Substitutions in a minibinder against an SRPBCC family protein

The target was an SRPBCC family protein from Actinomycetes, possibly one domain of it.

Target sequence: MMGVMTVTATGAATPELAWRRSYYLQRWTAWAPHLTGVDADTPTLAAGTRGRVEILRIATARFRILRVNPQARTWTWRVRVGPLNLLLDHGLDELPTGTRAWVRIRGPWLILALYRPLMWWALRRLVSATNLGTTLGTDKT

Starting binder sequence: NILAALPPGDQAAVALFMPRLKADDKDYEEQSARLLPEAEAESEANGDTPAELKRRFRRKLYDADEPWFDEADRLYGEN

The predicted pose of the binder on its target:
Amino acid sequence: MMGVMTVTATGAATPELAWRRSYYLQRWTAWAPHLTGVDADTPTLAAGTRGRVEILRIATARFRILRVNPQARTWTWRVRVGPLNLLLDHGLDELPTGTRAWVRIRGPWLILALYRPLMWWALRRLVSATNLGTTLGTDKT
Amino acid sequence: NILAALPPGDQAAVALFMPRLKADDKDYEEQSARLLPEAEAESEANGDTPAELKRRFRRKLYDADEPWFDEADRLYGEN
């Protein structure tokens, strides 16, 4: 049974910082703690980019980036996790004091419900003003 | 134990979907084993550097998934 879920989080990071954390694929493991590896055919977020992410060191999801709009700070990707088909739309909105991150996820509703707290945690880190560790400072791909 | 480190709801989801995830990982490993020699043969014929071989192999792996993504886009209205 397919459903749609939206997750949001706000924080003090500027939209530019949060966008940079999204734009460089190797930085994903720094803010999305459930992602334990990223490999892709380009180092940056571009339409047509293909790759895989390792989840909790136990599963591999394969993906294709479908759309990227840097001016609107939005992007869309499709993710395959075994037989599961997820479509995710991401965006960042500027706030007076920081950034609101949002994601709209289409997929099997049971998986969406279980993924919600992990996604919220990831979005909170995405918009955090604090240093997220060495991967942000050492990612040169 | 990695399962014990997850929230309880996430533990249940992992247990429910683990057999499907393992089957998919096995299929991916078999595909990789089939495609690597093809990439190596092409790279040798082309005189590739090690970096060029890695990119050729990655492209072959991603190309193998294109039918699934094309079908998913067709069925669910994505370009």

All structures and binding effects described here were computed, not measured.

The first variant combined F69D and A72R in the binder's second helix. F69 had rested against target R62, F63, R64 and R78, and A72 against R78. With these substitutions, predicted binding weakened sharply, and the starting design remained the baseline. No reliable pose emerged. Losing the aromatic ring or placing an arginine beside target R78 could each have been responsible.

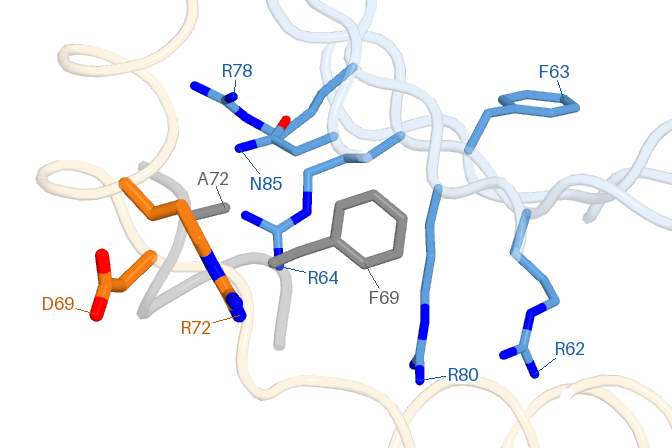
F69D and A72R laid onto the earlier pose near target R62, F63, R64 and R78, with old side chains gray, new ones orange and target residues blue. Dashes in these pictures mark polar contacts in a single prediction; some don't hold up in repeat predictions, and the text doesn't count them.

D24N altered a first-helix aspartate that formed salt bridges with target R62 and R80. Computationally, this variant bound comparably to the baseline and was not kept. N24 hydrogen-bonded to the backbone of target T60 and G82, perhaps offsetting the lost charge pairing.

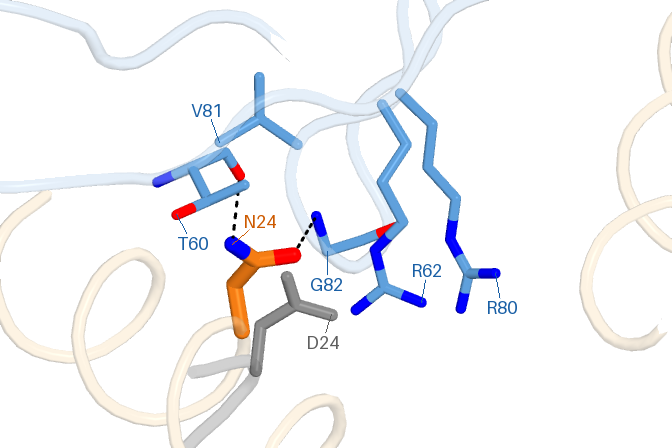
D24N with target T60, R62, R80, V81 and G82.

R20H came with R59F. Binder R20 had touched target P83, while R59 only grazed R50. After these substitutions, predicted affinity was about level, and neither was retained. H20 still met P83 and F59 reached target D41, but binder R58 lost its contact with D41, suggesting an even exchange.

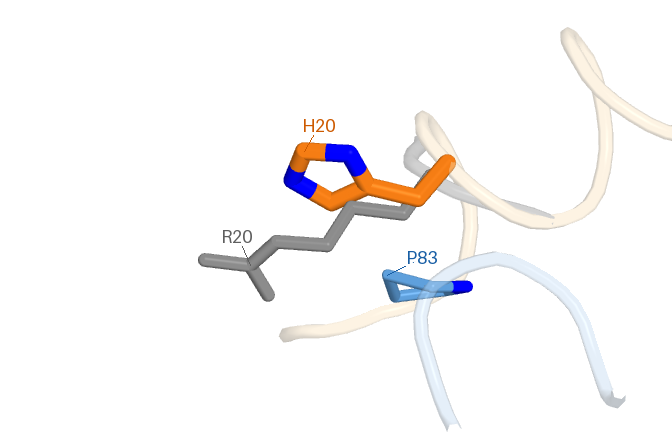
R20H beside target P83.

The next variant paired R58Q with F69L. Binder R58 had formed a salt bridge with target D39 and a hydrogen bond to the A40 backbone, while F69 lay among the target's arginines. With both changed, modeled binding fell steeply, and the pair was dropped. The complex could not be placed reliably. Leucine may have been a poor substitute for a flat ring against arginines, although the effect was not isolated.

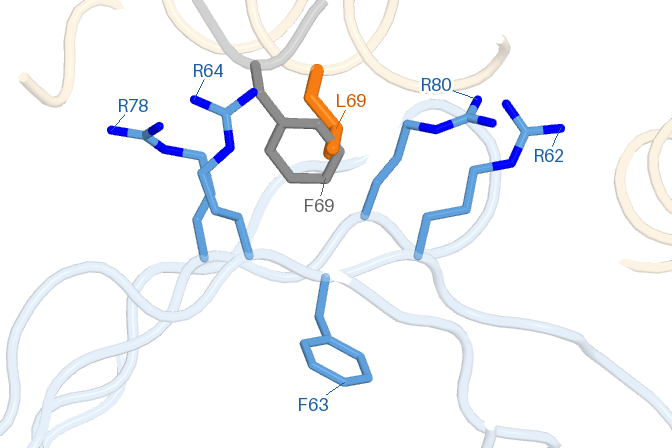
F69L among target R62, F63, R64, R78 and R80.

Q31L changed a first-helix residue with no persistent target contact. Computationally, this binder compared favorably with the baseline and replaced it. L31 made no lasting contact either, and binder F69 lost touch with target R62, so the contacts did not explain the gain.

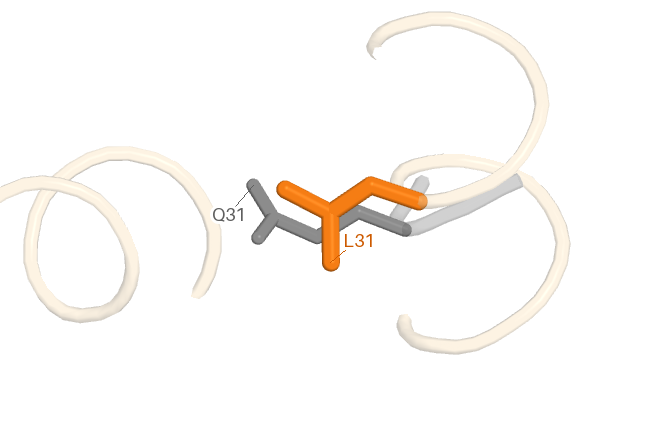
Q31L, with no target residue close enough to be drawn.

D63H replaced a second-helix aspartate that formed a salt bridge with target R50. After this substitution, the binder showed a large predicted loss in affinity, and it was discarded. No dependable pose was found. Histidine, bulkier and mostly neutral, probably could not reproduce the charge pairing.

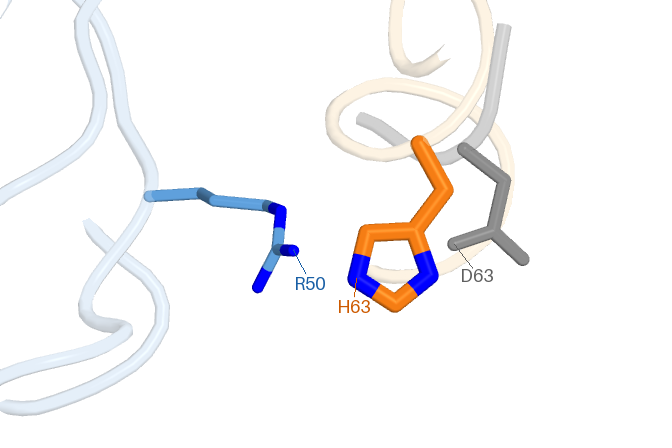
D63H beside target R50.

F17V was combined with D65E. Binder F17 had lain against target L110 and I111, and D65 had bridged R62 and R80. With this pair, predicted binding weakened, and the baseline stood. V17 had no consistent contact, and E65 kept only the bridge to R62. Either the lost hydrophobic packing or the lost bridge could account for the decline.

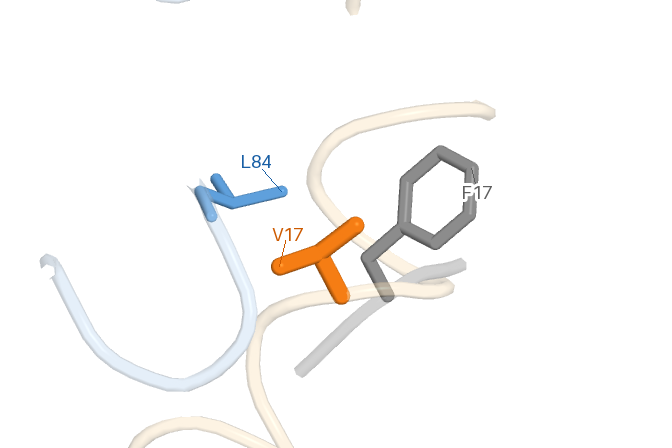
F17V near target L84, with the old binder laid onto the new pose.

L61M and Y62E changed neighbors in the second helix. L61 had brushed target R52, whereas Y62 hydrogen-bonded to D39 and lay against D41, R50 and G51. Computationally, the variant bound far less well than the baseline and was set aside. Its pose was unresolved. Exchanging a ring for a negative charge near target aspartates was a plausible cause, though L61M may have contributed.

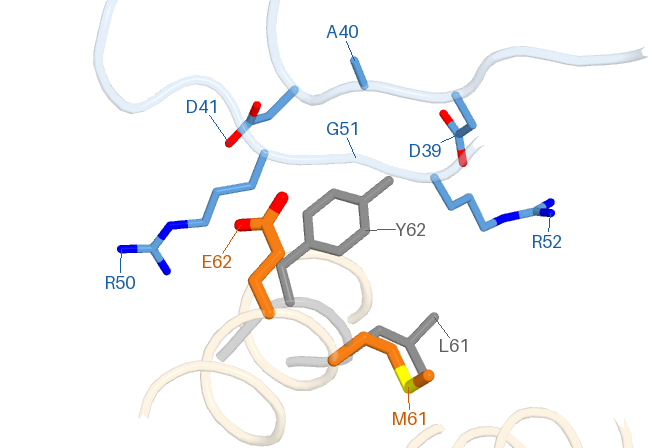
Y62E and L61M near target D39, D41, R50, G51 and R52.

E78I altered a residue near the binder's C-terminus that had no stable contact in the baseline. After the change, predicted affinity was essentially the same, and it was not adopted. I78 reached target L66, a contact apparently too peripheral to matter.

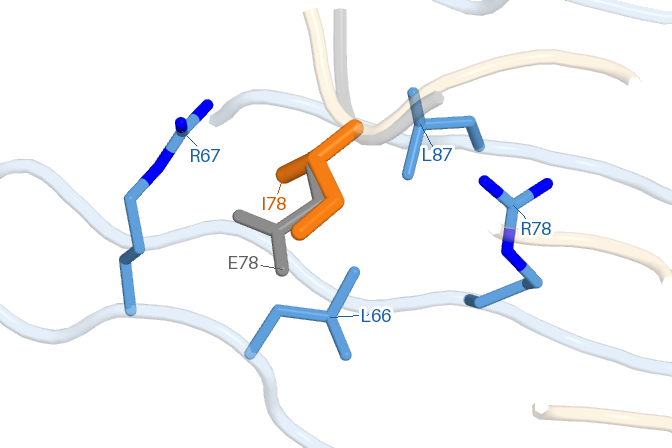
E78I near target L66, R67, R78 and L87.

D24N was then made in the binder carrying Q31L, where D24 formed a salt bridge with target R62 and a hydrogen bond to the G82 backbone. With D24N, predicted binding improved greatly, and this variant became the baseline. N24 nestled against target V81, P83 and L84, with a main-chain hydrogen bond to G82. Binder F17 gained target L56, and R20 gained L110 and I111. A neutral side chain may have let the first helix settle against this nonpolar surface. Since the same substitution had earlier made little difference, its benefit seemed to depend on L31, for reasons the contacts left open.

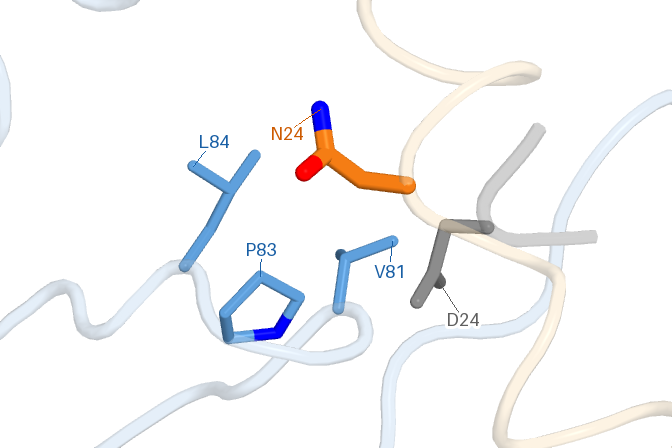
D24N with target V81, P83 and L84, the old binder laid onto the new pose.

D25N came with R58E. Binder D25 had touched target A59 and hydrogen-bonded to the T60 backbone, while R58 engaged D39, A40 and D41. Computationally, the variant bound better than the baseline, and both substitutions were carried forward. N25 preserved the old contacts. E58 formed a salt bridge with target R52, although it sat near the like charge of D39. The new bridge or the removal of charge at 25 may have helped. Evidently arginine was not essential at 58, which pointed toward F69L in the earlier R58Q variant.

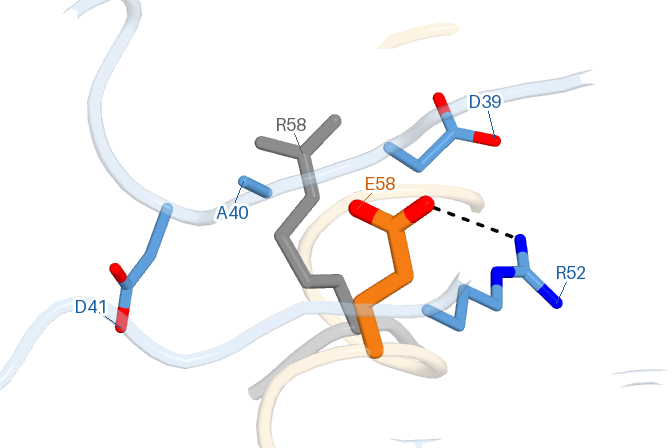
R58E with target D39, A40, D41 and R52.

N24L replaced the asparagine lying against target V81, P83 and L84. After this substitution, predicted affinity stayed near the baseline's, and asparagine was retained. Leucine touched the same residues, suggesting that the site accepted a neutral side chain of this size without needing an amide.

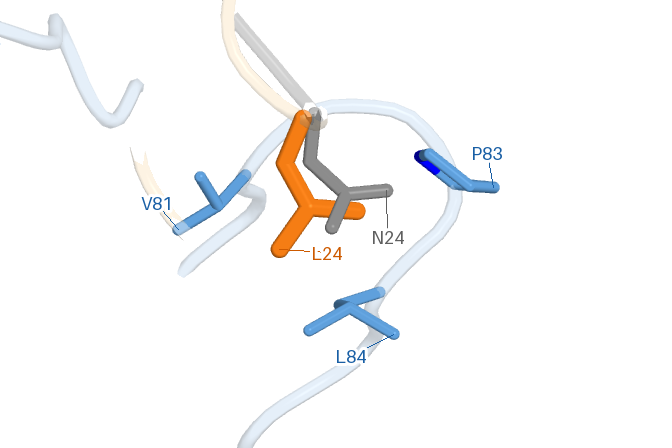
N24L against target V81, P83 and L84.

Y28H was paired with A72Q. Binder Y28 had hydrogen-bonded to target R52 and leaned on T60 and R62, while A72 touched R78. With these substitutions, modeled binding held steady, and neither was kept. H28 stayed against T60 and hydrogen-bonded to R62, and Q72 added a hydrogen bond to target N85. These bonds may have compensated for the one lost to R52.

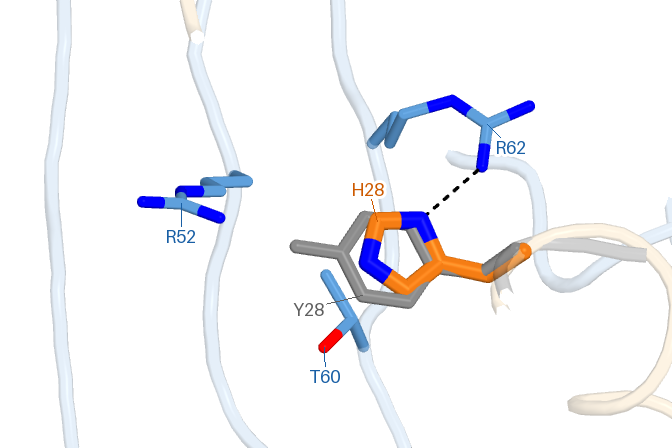
Y28H with target R52, T60 and R62.

Y28V changed the same tyrosine, beside target R52, T60 and R62, on its own. Computationally, this binder compared very unfavorably with the baseline and was rejected. V28 hardly reached T60 or R62, and binder A5 and L6 slipped from target W121. Valine probably lacked the reach and hydrogen bonding that both tyrosine and histidine offered.

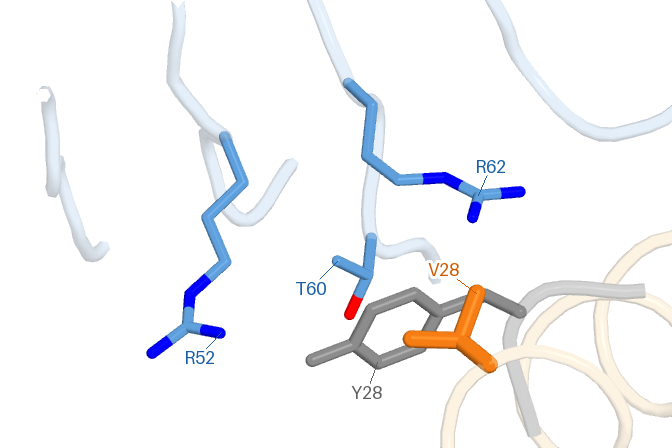
Y28V with target R52, T60 and R62.

Y76P replaced a tyrosine late in the second helix that only skimmed target R78 and L87. After the substitution, predicted affinity was little changed, and the baseline stayed. P76 made no regular contact, and a helix-breaking residue was presumably tolerable so near the chain's end.

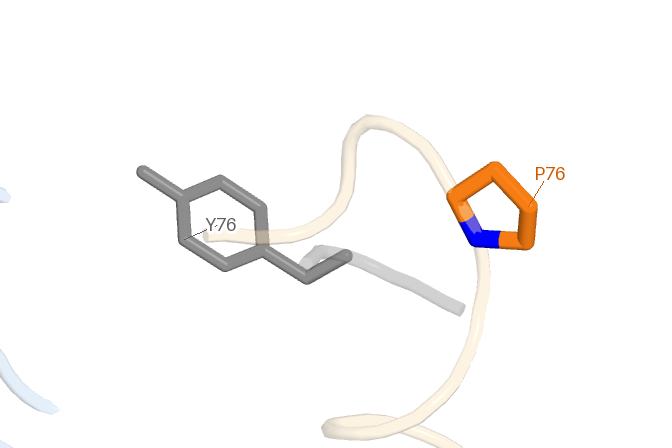
Y76P with the old binder laid onto the new pose and no target residue close enough to be drawn.

Y76F removed the hydroxyl from that same tyrosine near target R78 and L87. With Y76F, predicted binding held steady, and it was not retained. F76 lightly touched target R78, N85 and L87, consistent with a position that contributed little.

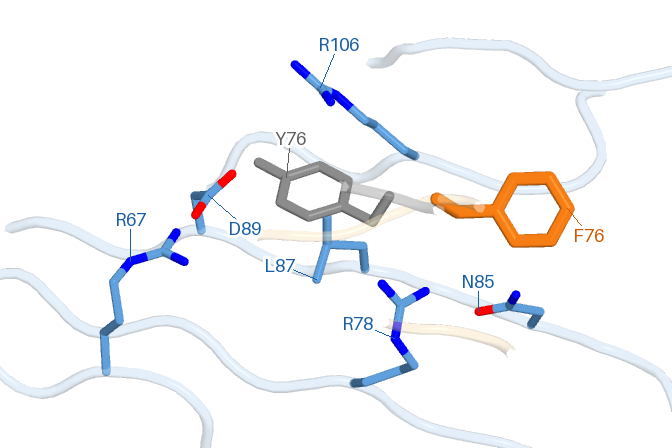
Y76F near target R78, N85, L87 and D89.

The best design carried D24N, D25N, Q31L and R58E. It had a confidently modeled interface and was predicted to bind far better than the starting binder.

Final binder sequence: NILAALPPGDQAAVALFMPRLKANNKDYEELSARLLPEAEAESEANGDTPAELKRRFERKLYDADEPWFDEADRLYGEN

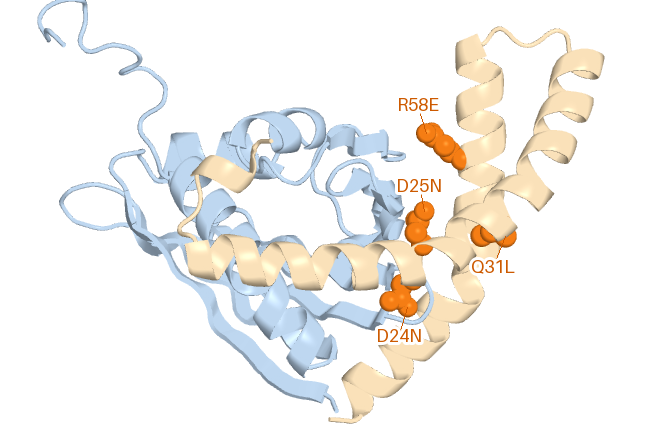
The final complex, with the target pale blue, the binder pale orange and side chains that differ from the start as orange spheres.

The predictions favored a binder that met the target's arginines with acids and aromatic rings. Binder D63 paired with target R50, while D65, E66, D70 and D73 completed a network with R50, R62, R64, R78 and R80. Position 28 suited a ring capable of hydrogen bonding. F69 and Y62 also appeared important, though each was changed only alongside another residue.

Along the first helix, the models favored nonpolar side chains such as F17 and L21 against target L56, I58, V81, L114 and L118. Once L31 was present, they preferred neutral asparagine or leucine at 24, and N25 and E58 were favored as a pair. Positions 76 and 78 were permissive. The changes to avoid were histidine at 63, a short nonpolar side chain at 28 and, less certainly, loss of the rings at 17, 62 and 69.